# Designing a nanobody against an archaeal ZPR1-type protein

The target is a zinc finger ZPR1-type domain-containing protein from Archaea.

Target sequence: MAIFHCIEEWRALALKTMASKPEGHVDLFCPSCSSETEHVTLREKEAGGGVDLLVRCSECNHVHTVILRPSKLVKIGMTLSDGKSSSFESIDSDDDEEIRVGDTFEHDGFEWTITRLEGQDARSMKKMVAGSIRRGWAIRVDRVIIPLTMTDGEVSRSSSMECSPDTIFSCETHIEVEGSTWVIRAIHTGKGRTLRGRRAAADIRRMYLHAE

Starting nanobody, numbered sequentially along the chain: EVQLLESGGGLVQPGGSLRLSCAASGRTDLLSAMGWFRQAPGKGREFVATIRLGSGRTYYGDSVKGRFTISRDNSKNTAYLQMNSLRAEDTAVYYCAARVSYGSSYSDPNSYLYWGQGTQVTVSS

All structures and binding effects described here come from computation, not measurement.

## The three CDR loops

Does S55G/Y102N improve, impair or maintain the starting nanobody's binding? It likely maintains it. In CDR2, S55 rests against target S93, which glycine only grazes. In CDR3, Y102 lies on target L28, whereas asparagine finds no steady partner. The binder shifts, losing bonds to target D96 but gaining backbone hydrogen bonds with target T104 and E106, which may compensate. The starting design remains the reference, the best so far, on which each step builds.

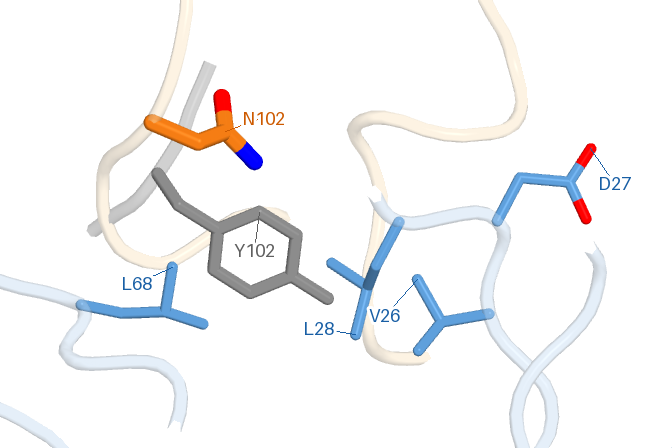
Y102N near target D27, L28 and L68, with the old side chain gray, the new one orange and target residues blue. Dashes in these pictures mark polar contacts in a single prediction; the text goes by what most predictions agree on, which may be fewer bonds.

Is R27Y/S111R predicted to improve on the reference? No, it is roughly equal. In CDR1, R27 gives up a salt bridge with target E46 and a hydrogen bond to the target's G49 backbone. The binder docks differently, with Y27 against target T17 and the formerly idle CDR3 position 111 against target I67, apparently an even exchange.

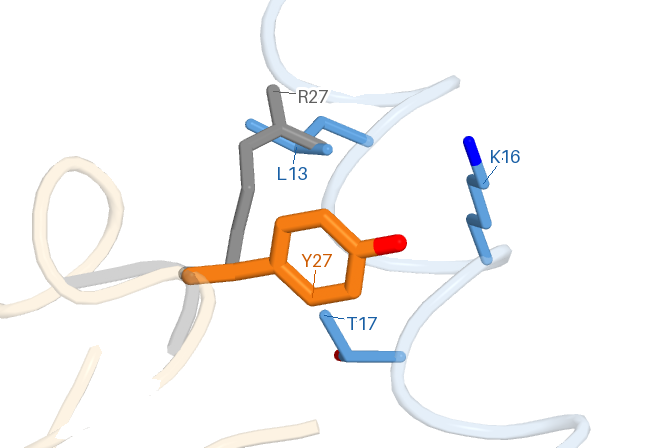
R27Y near target L13, K16 and T17, with the old binder laid onto the new pose.

How would you rate V100S/Y102D for binding? Neutral, most likely. V100 trades hydrophobic contact with target L68 for a serine hydrogen bond to the target's R69 backbone, while D102 only brushes target D96. As the pose shifts, binder L113 settles on target L68, perhaps standing in for the valine.

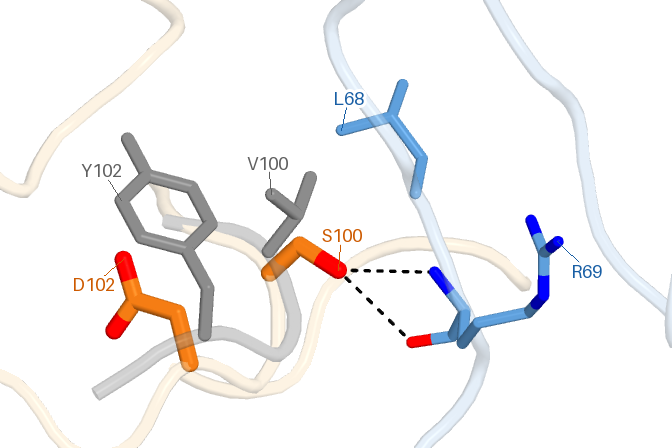
V100S/Y102D near target L68 and R69, with the old binder laid onto the new pose.

Is Y102R likely to hurt the interaction? No, it probably stays the same. The side chain leaves target L28 for target D96, a plausible neighbor for arginine, though no salt bridge appears. The shift also costs binder R27 and S101 their hydrogen bonds to target G49 and D96, respectively.

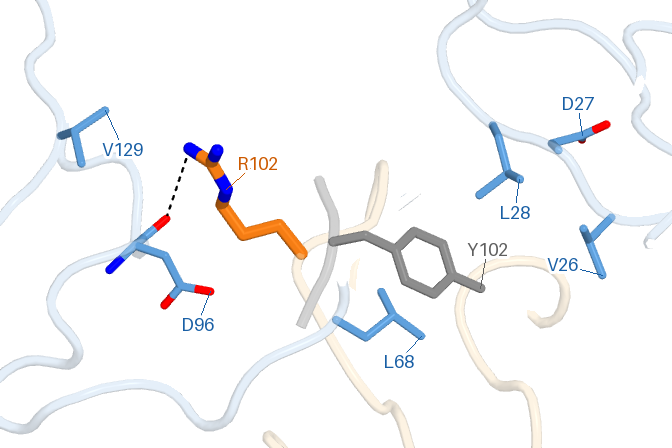
Y102R with target L28, L68, D96 and V129.

Would you expect S55R/Y59S to improve, impair or maintain binding? It likely impairs it. In the reference, these CDR2 residues touch target S93 and hydrogen-bond to target E97, respectively. The variant cannot be placed reliably. Arginine may crowd the site, or serine may fall short of E97, but the effects cannot be separated.

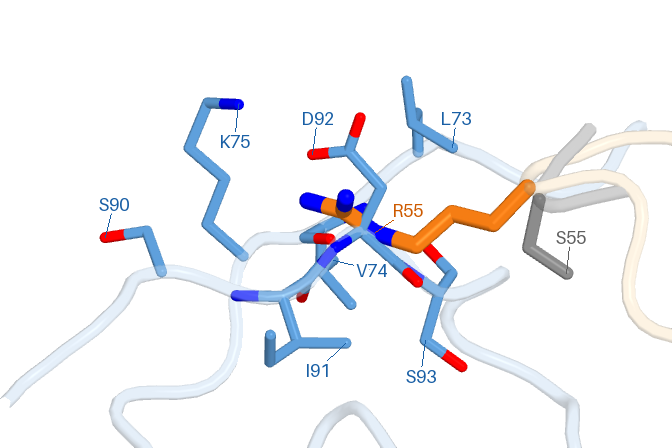
S55R laid onto the earlier pose, near target L73, D92 and S93.

Is S32N predicted to be an improvement on the reference? Yes, it is. In CDR1, S32 only skims target S71, D94 and D96. Asparagine hydrogen-bonds to that D96 in a shifted pose, probably because its longer side chain reaches the carboxylate. S32N is carried forward.

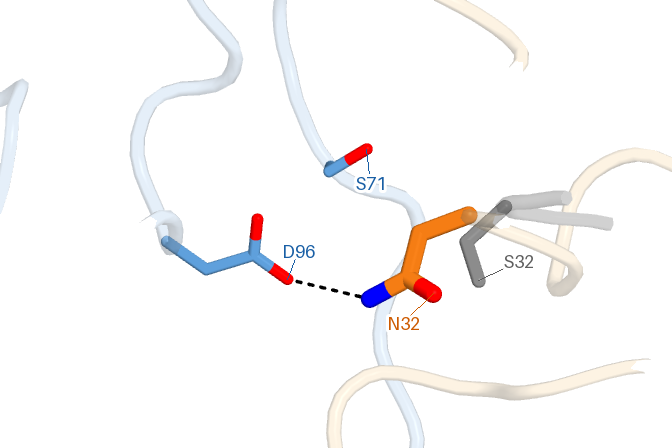
S32N with target S71 and D96.

## Around the target's P70 and D94

How does D29T/G54W rate as a change to binding? Very harmful, most likely. Binder D29 lightly touches target G49 and P70, and G54 in CDR2 sits by target L73 and D94. No dependable pose emerges for the variant. Tryptophan may be too bulky here, although D29T could contribute.

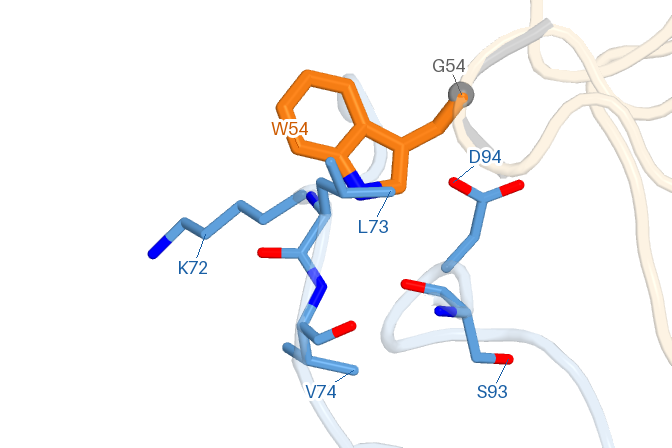
G54W laid onto the earlier pose, near target L73, S93 and D94.

Could you say whether S101P is likely to hurt the interaction? No, it probably changes little. Serine and proline both make only glancing contact around target L68, R69 and D96. Binder R57 gains a salt bridge with target D103, without a clear benefit, and the reference stands.

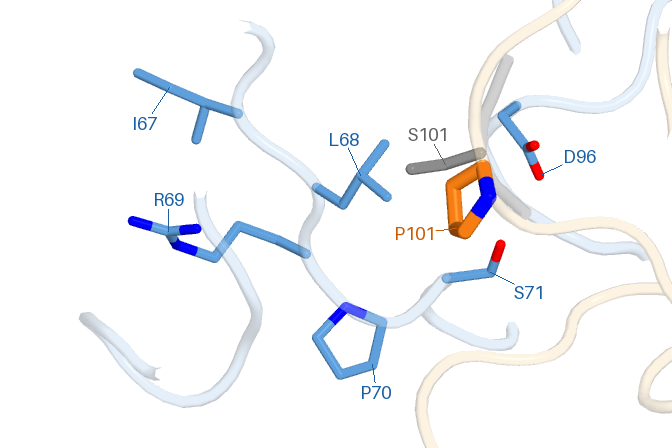
S101P beside target I67 through S71 and D96.

Does S55D/D108E improve, impair or maintain binding? It likely impairs it. Binder S55 lies against target S93 and bonds through its backbone to target D94, while D108 in CDR3 has no steady partner. The variant's placement is uncertain, but an added carboxylate beside this acidic stretch plausibly causes repulsion.

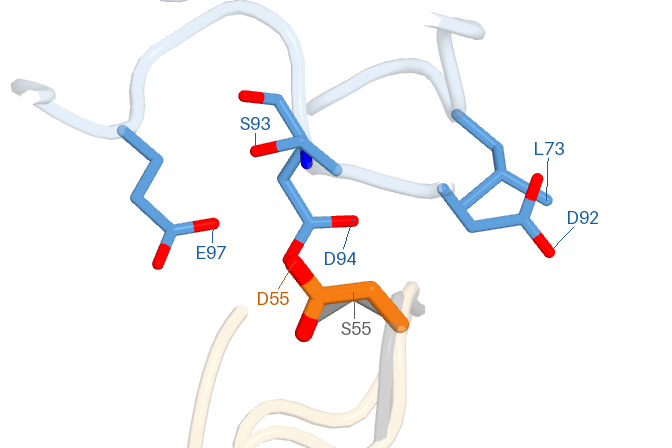
S55D laid onto the earlier pose, near target D92, S93, D94 and E97.

Is R27E/D29V predicted to do better than the reference? No, it is a step backward. Reversing the charge at binder position 27 removes its hydrogen bond to the target's G49 backbone. In a different pose, E27 lies against target L13 and V29 grazes target A2, F4 and L13. That nonpolar patch seems a poor home for glutamate.

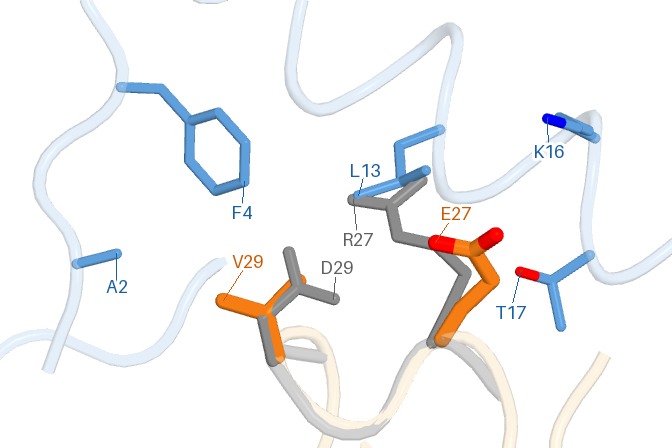
R27E/D29V near target A2, F4 and L13, with the old binder laid onto the new pose.

How would you rate L30T/L113I? Most likely very harmful to binding. L30 in CDR1 nestles among target G50, V51, L68 and P70, whereas L113 in CDR3 hardly meets target L53. The variant has no trustworthy pose. A shorter, more polar threonine in that hydrophobic patch is the likelier cause, though neither mutation is tested alone.

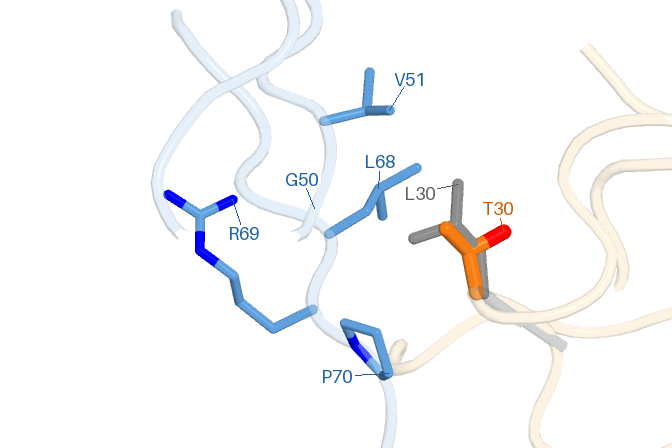
L30T laid onto the earlier pose, near target G50, V51, L68 and P70.

## CDR3 and the edge of CDR1

Is N110K likely to hurt the interaction? No, it probably stays the same. Binder N110 already touches target D27, and lysine adds a salt bridge to it. The cost of stripping water from both charges may cancel the gain, and the mutation is not kept.

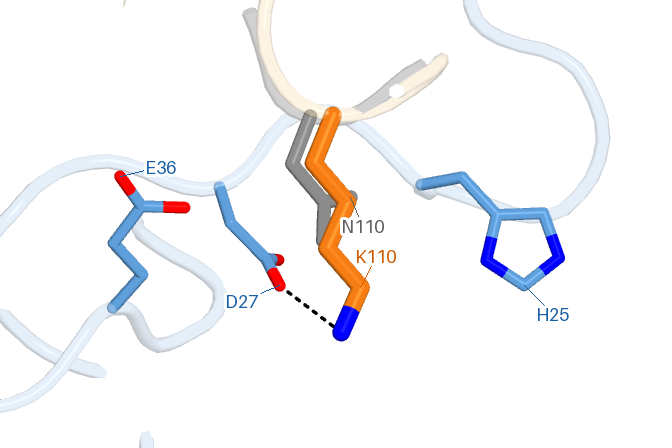
N110K with target H25, D27 and E36.

Would R27Y/D29E improve, impair or maintain binding? It likely maintains it. Both residues leave the neighborhood of target G49 as the binder docks differently: Y27 lies on target L13 and T17, and E29 brushes target M1 and A2. An aromatic ring may suit this surface better than glutamate at 27 does, but the reference is unchanged.

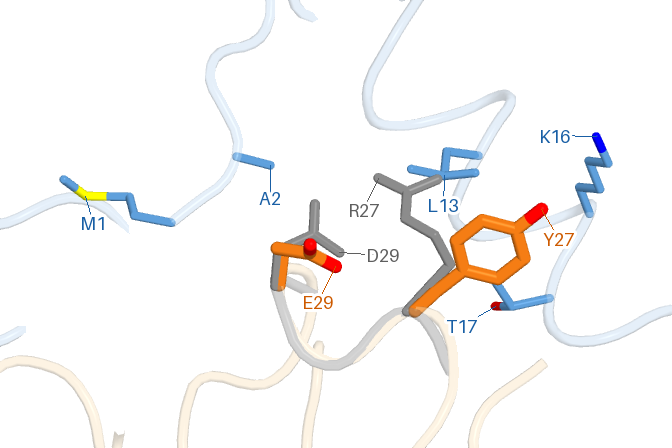
R27Y/D29E near target M1, A2, L13 and T17, with the old binder laid onto the new pose.

Is S107Y/S111N predicted to improve on the reference? Yes, it is an improvement. Neither serine has a steady contact, Y107 only grazes target D103, and N111 stays free, so the mutated residues' contacts do not explain the gain. The pose shifts, however: binder R99 bonds to the target's R69 backbone, Y102 moves from target L28 to D96 and V129, and V100 leaves target L68. Both mutations are kept.

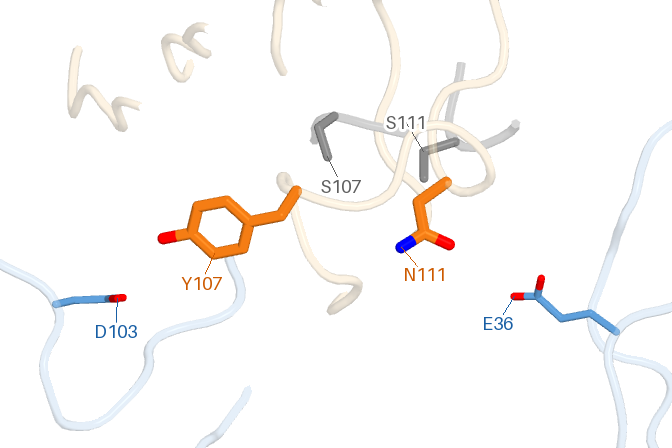
S107Y/S111N with target E36 and D103.

How does Y102I/S105Q rate for binding? Harmful, most likely. Isoleucine keeps only a trace of the tyrosine's contact with target D96 and none with V129, and Q105 loses serine's light touch on target E98 and R100. Hydrogen bonds to the target backbone at R69, D96 and E98 also vanish. Since earlier replacements of Y102 are tolerated, either the ring matters more in this pose or S105Q is responsible.

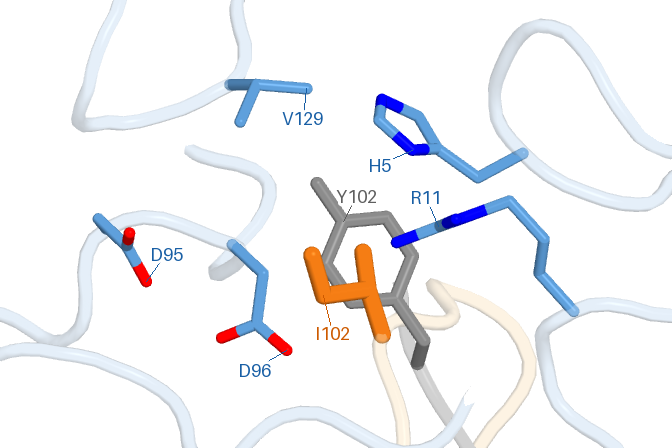
Y102I with target D95, D96 and V129.

## CDR2 and CDR3 near the target's S71

Is G54N/P109Q likely to hurt the interaction? No, it should actually help. Where glycine barely reaches, N54 presses against target L73 and D94 and hydrogen-bonds to target S71 and D94. Binder S55 and S105 gain bonds to target D94 and E98, respectively, while Y106 loses its bond to the target's E98 backbone. Position 109 has no steady contact either way, so the modest, polar asparagine is the likelier contributor. Both mutations join the reference.

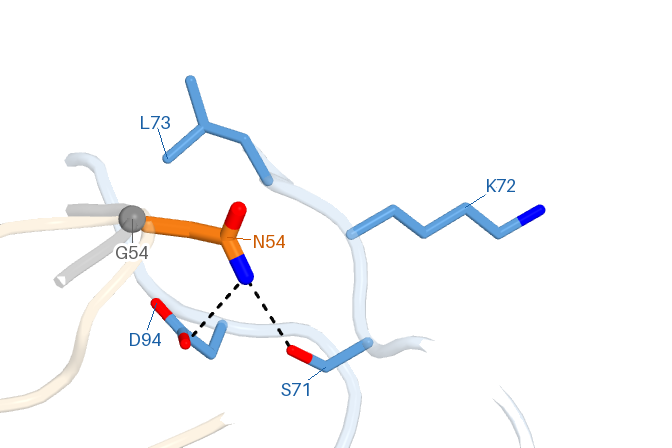
G54N with target S71, L73 and D94.

Does S101P/Y106S improve, impair or maintain binding? It likely improves it. Neither original residue has a steady contact here, but P101 now fits against target R69 and P70, while S106 stays free. In the shifted pose, binder R27 and R52 gain salt bridges with target E44 and E97, and N32 takes over from N54 in bonding to target S71. Packing is lost between binder L30 and target L68, and between binder N54 and target D94. S101P alone is neutral earlier, so the gain may depend on Y106S or the intervening mutations. Both are kept.

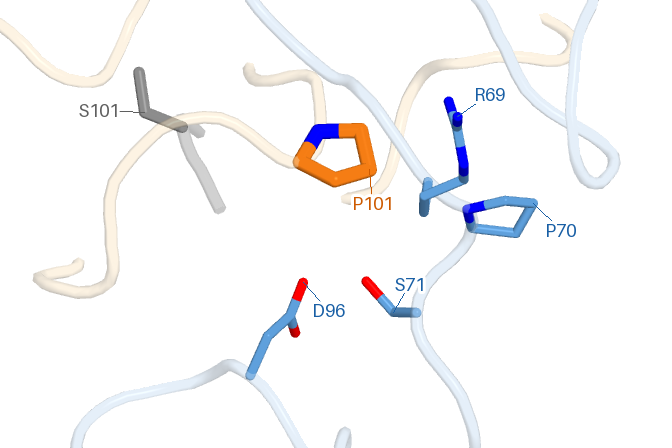
S101P near target R69, P70 and S71, with the old binder laid onto the new pose.

## The whole interface

The best design carries S32N/G54N/S101P/Y106S/S107Y/P109Q/S111N. It is predicted to bind far better than the start, with a confidently modelled interface.

Final sequence: EVQLLESGGGLVQPGGSLRLSCAASGRTDLLNAMGWFRQAPGKGREFVATIRLNSGRTYYGDSVKGRFTISRDNSKNTAYLQMNSLRAEDTAVYYCAARVPYGSSSYDQNNYLYWGQGTQVTVSS

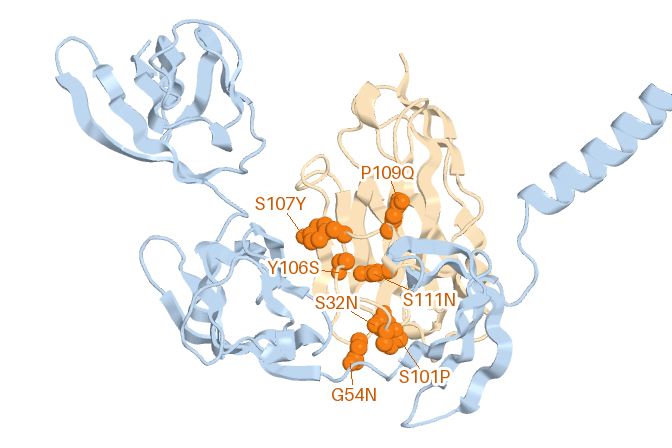
The final complex, with the target pale blue, the binder pale orange and side chains that differ from the start as orange spheres.

The predictions favor positive charges and hydrogen-bond donors facing the target's acidic D94, D96 and E97, supplied by binder R52, N54, R57 and Y59. Asparagine also suits binder position 32, which ends up bonded to target S71, and R27 pairs with target E44, though tyrosine is tolerated there.

They also favor nonpolar side chains on the neighboring surface: L30 on target G50 and V51, V100 on target L68, P101 on target R69 and P70, and L113 on target L28. In the final model, binder Y102 lies on target L28, V66 and L68, and Y107 rests on target R100 while bonding to target D103.

The predictions disfavor a very bulky residue at binder position 54, either charge at 55, threonine at 30, serine at 59, glutamate at 27 and the Y102I/S105Q pair. Each of these warnings comes from paired mutations, so blame on any one residue remains an inference.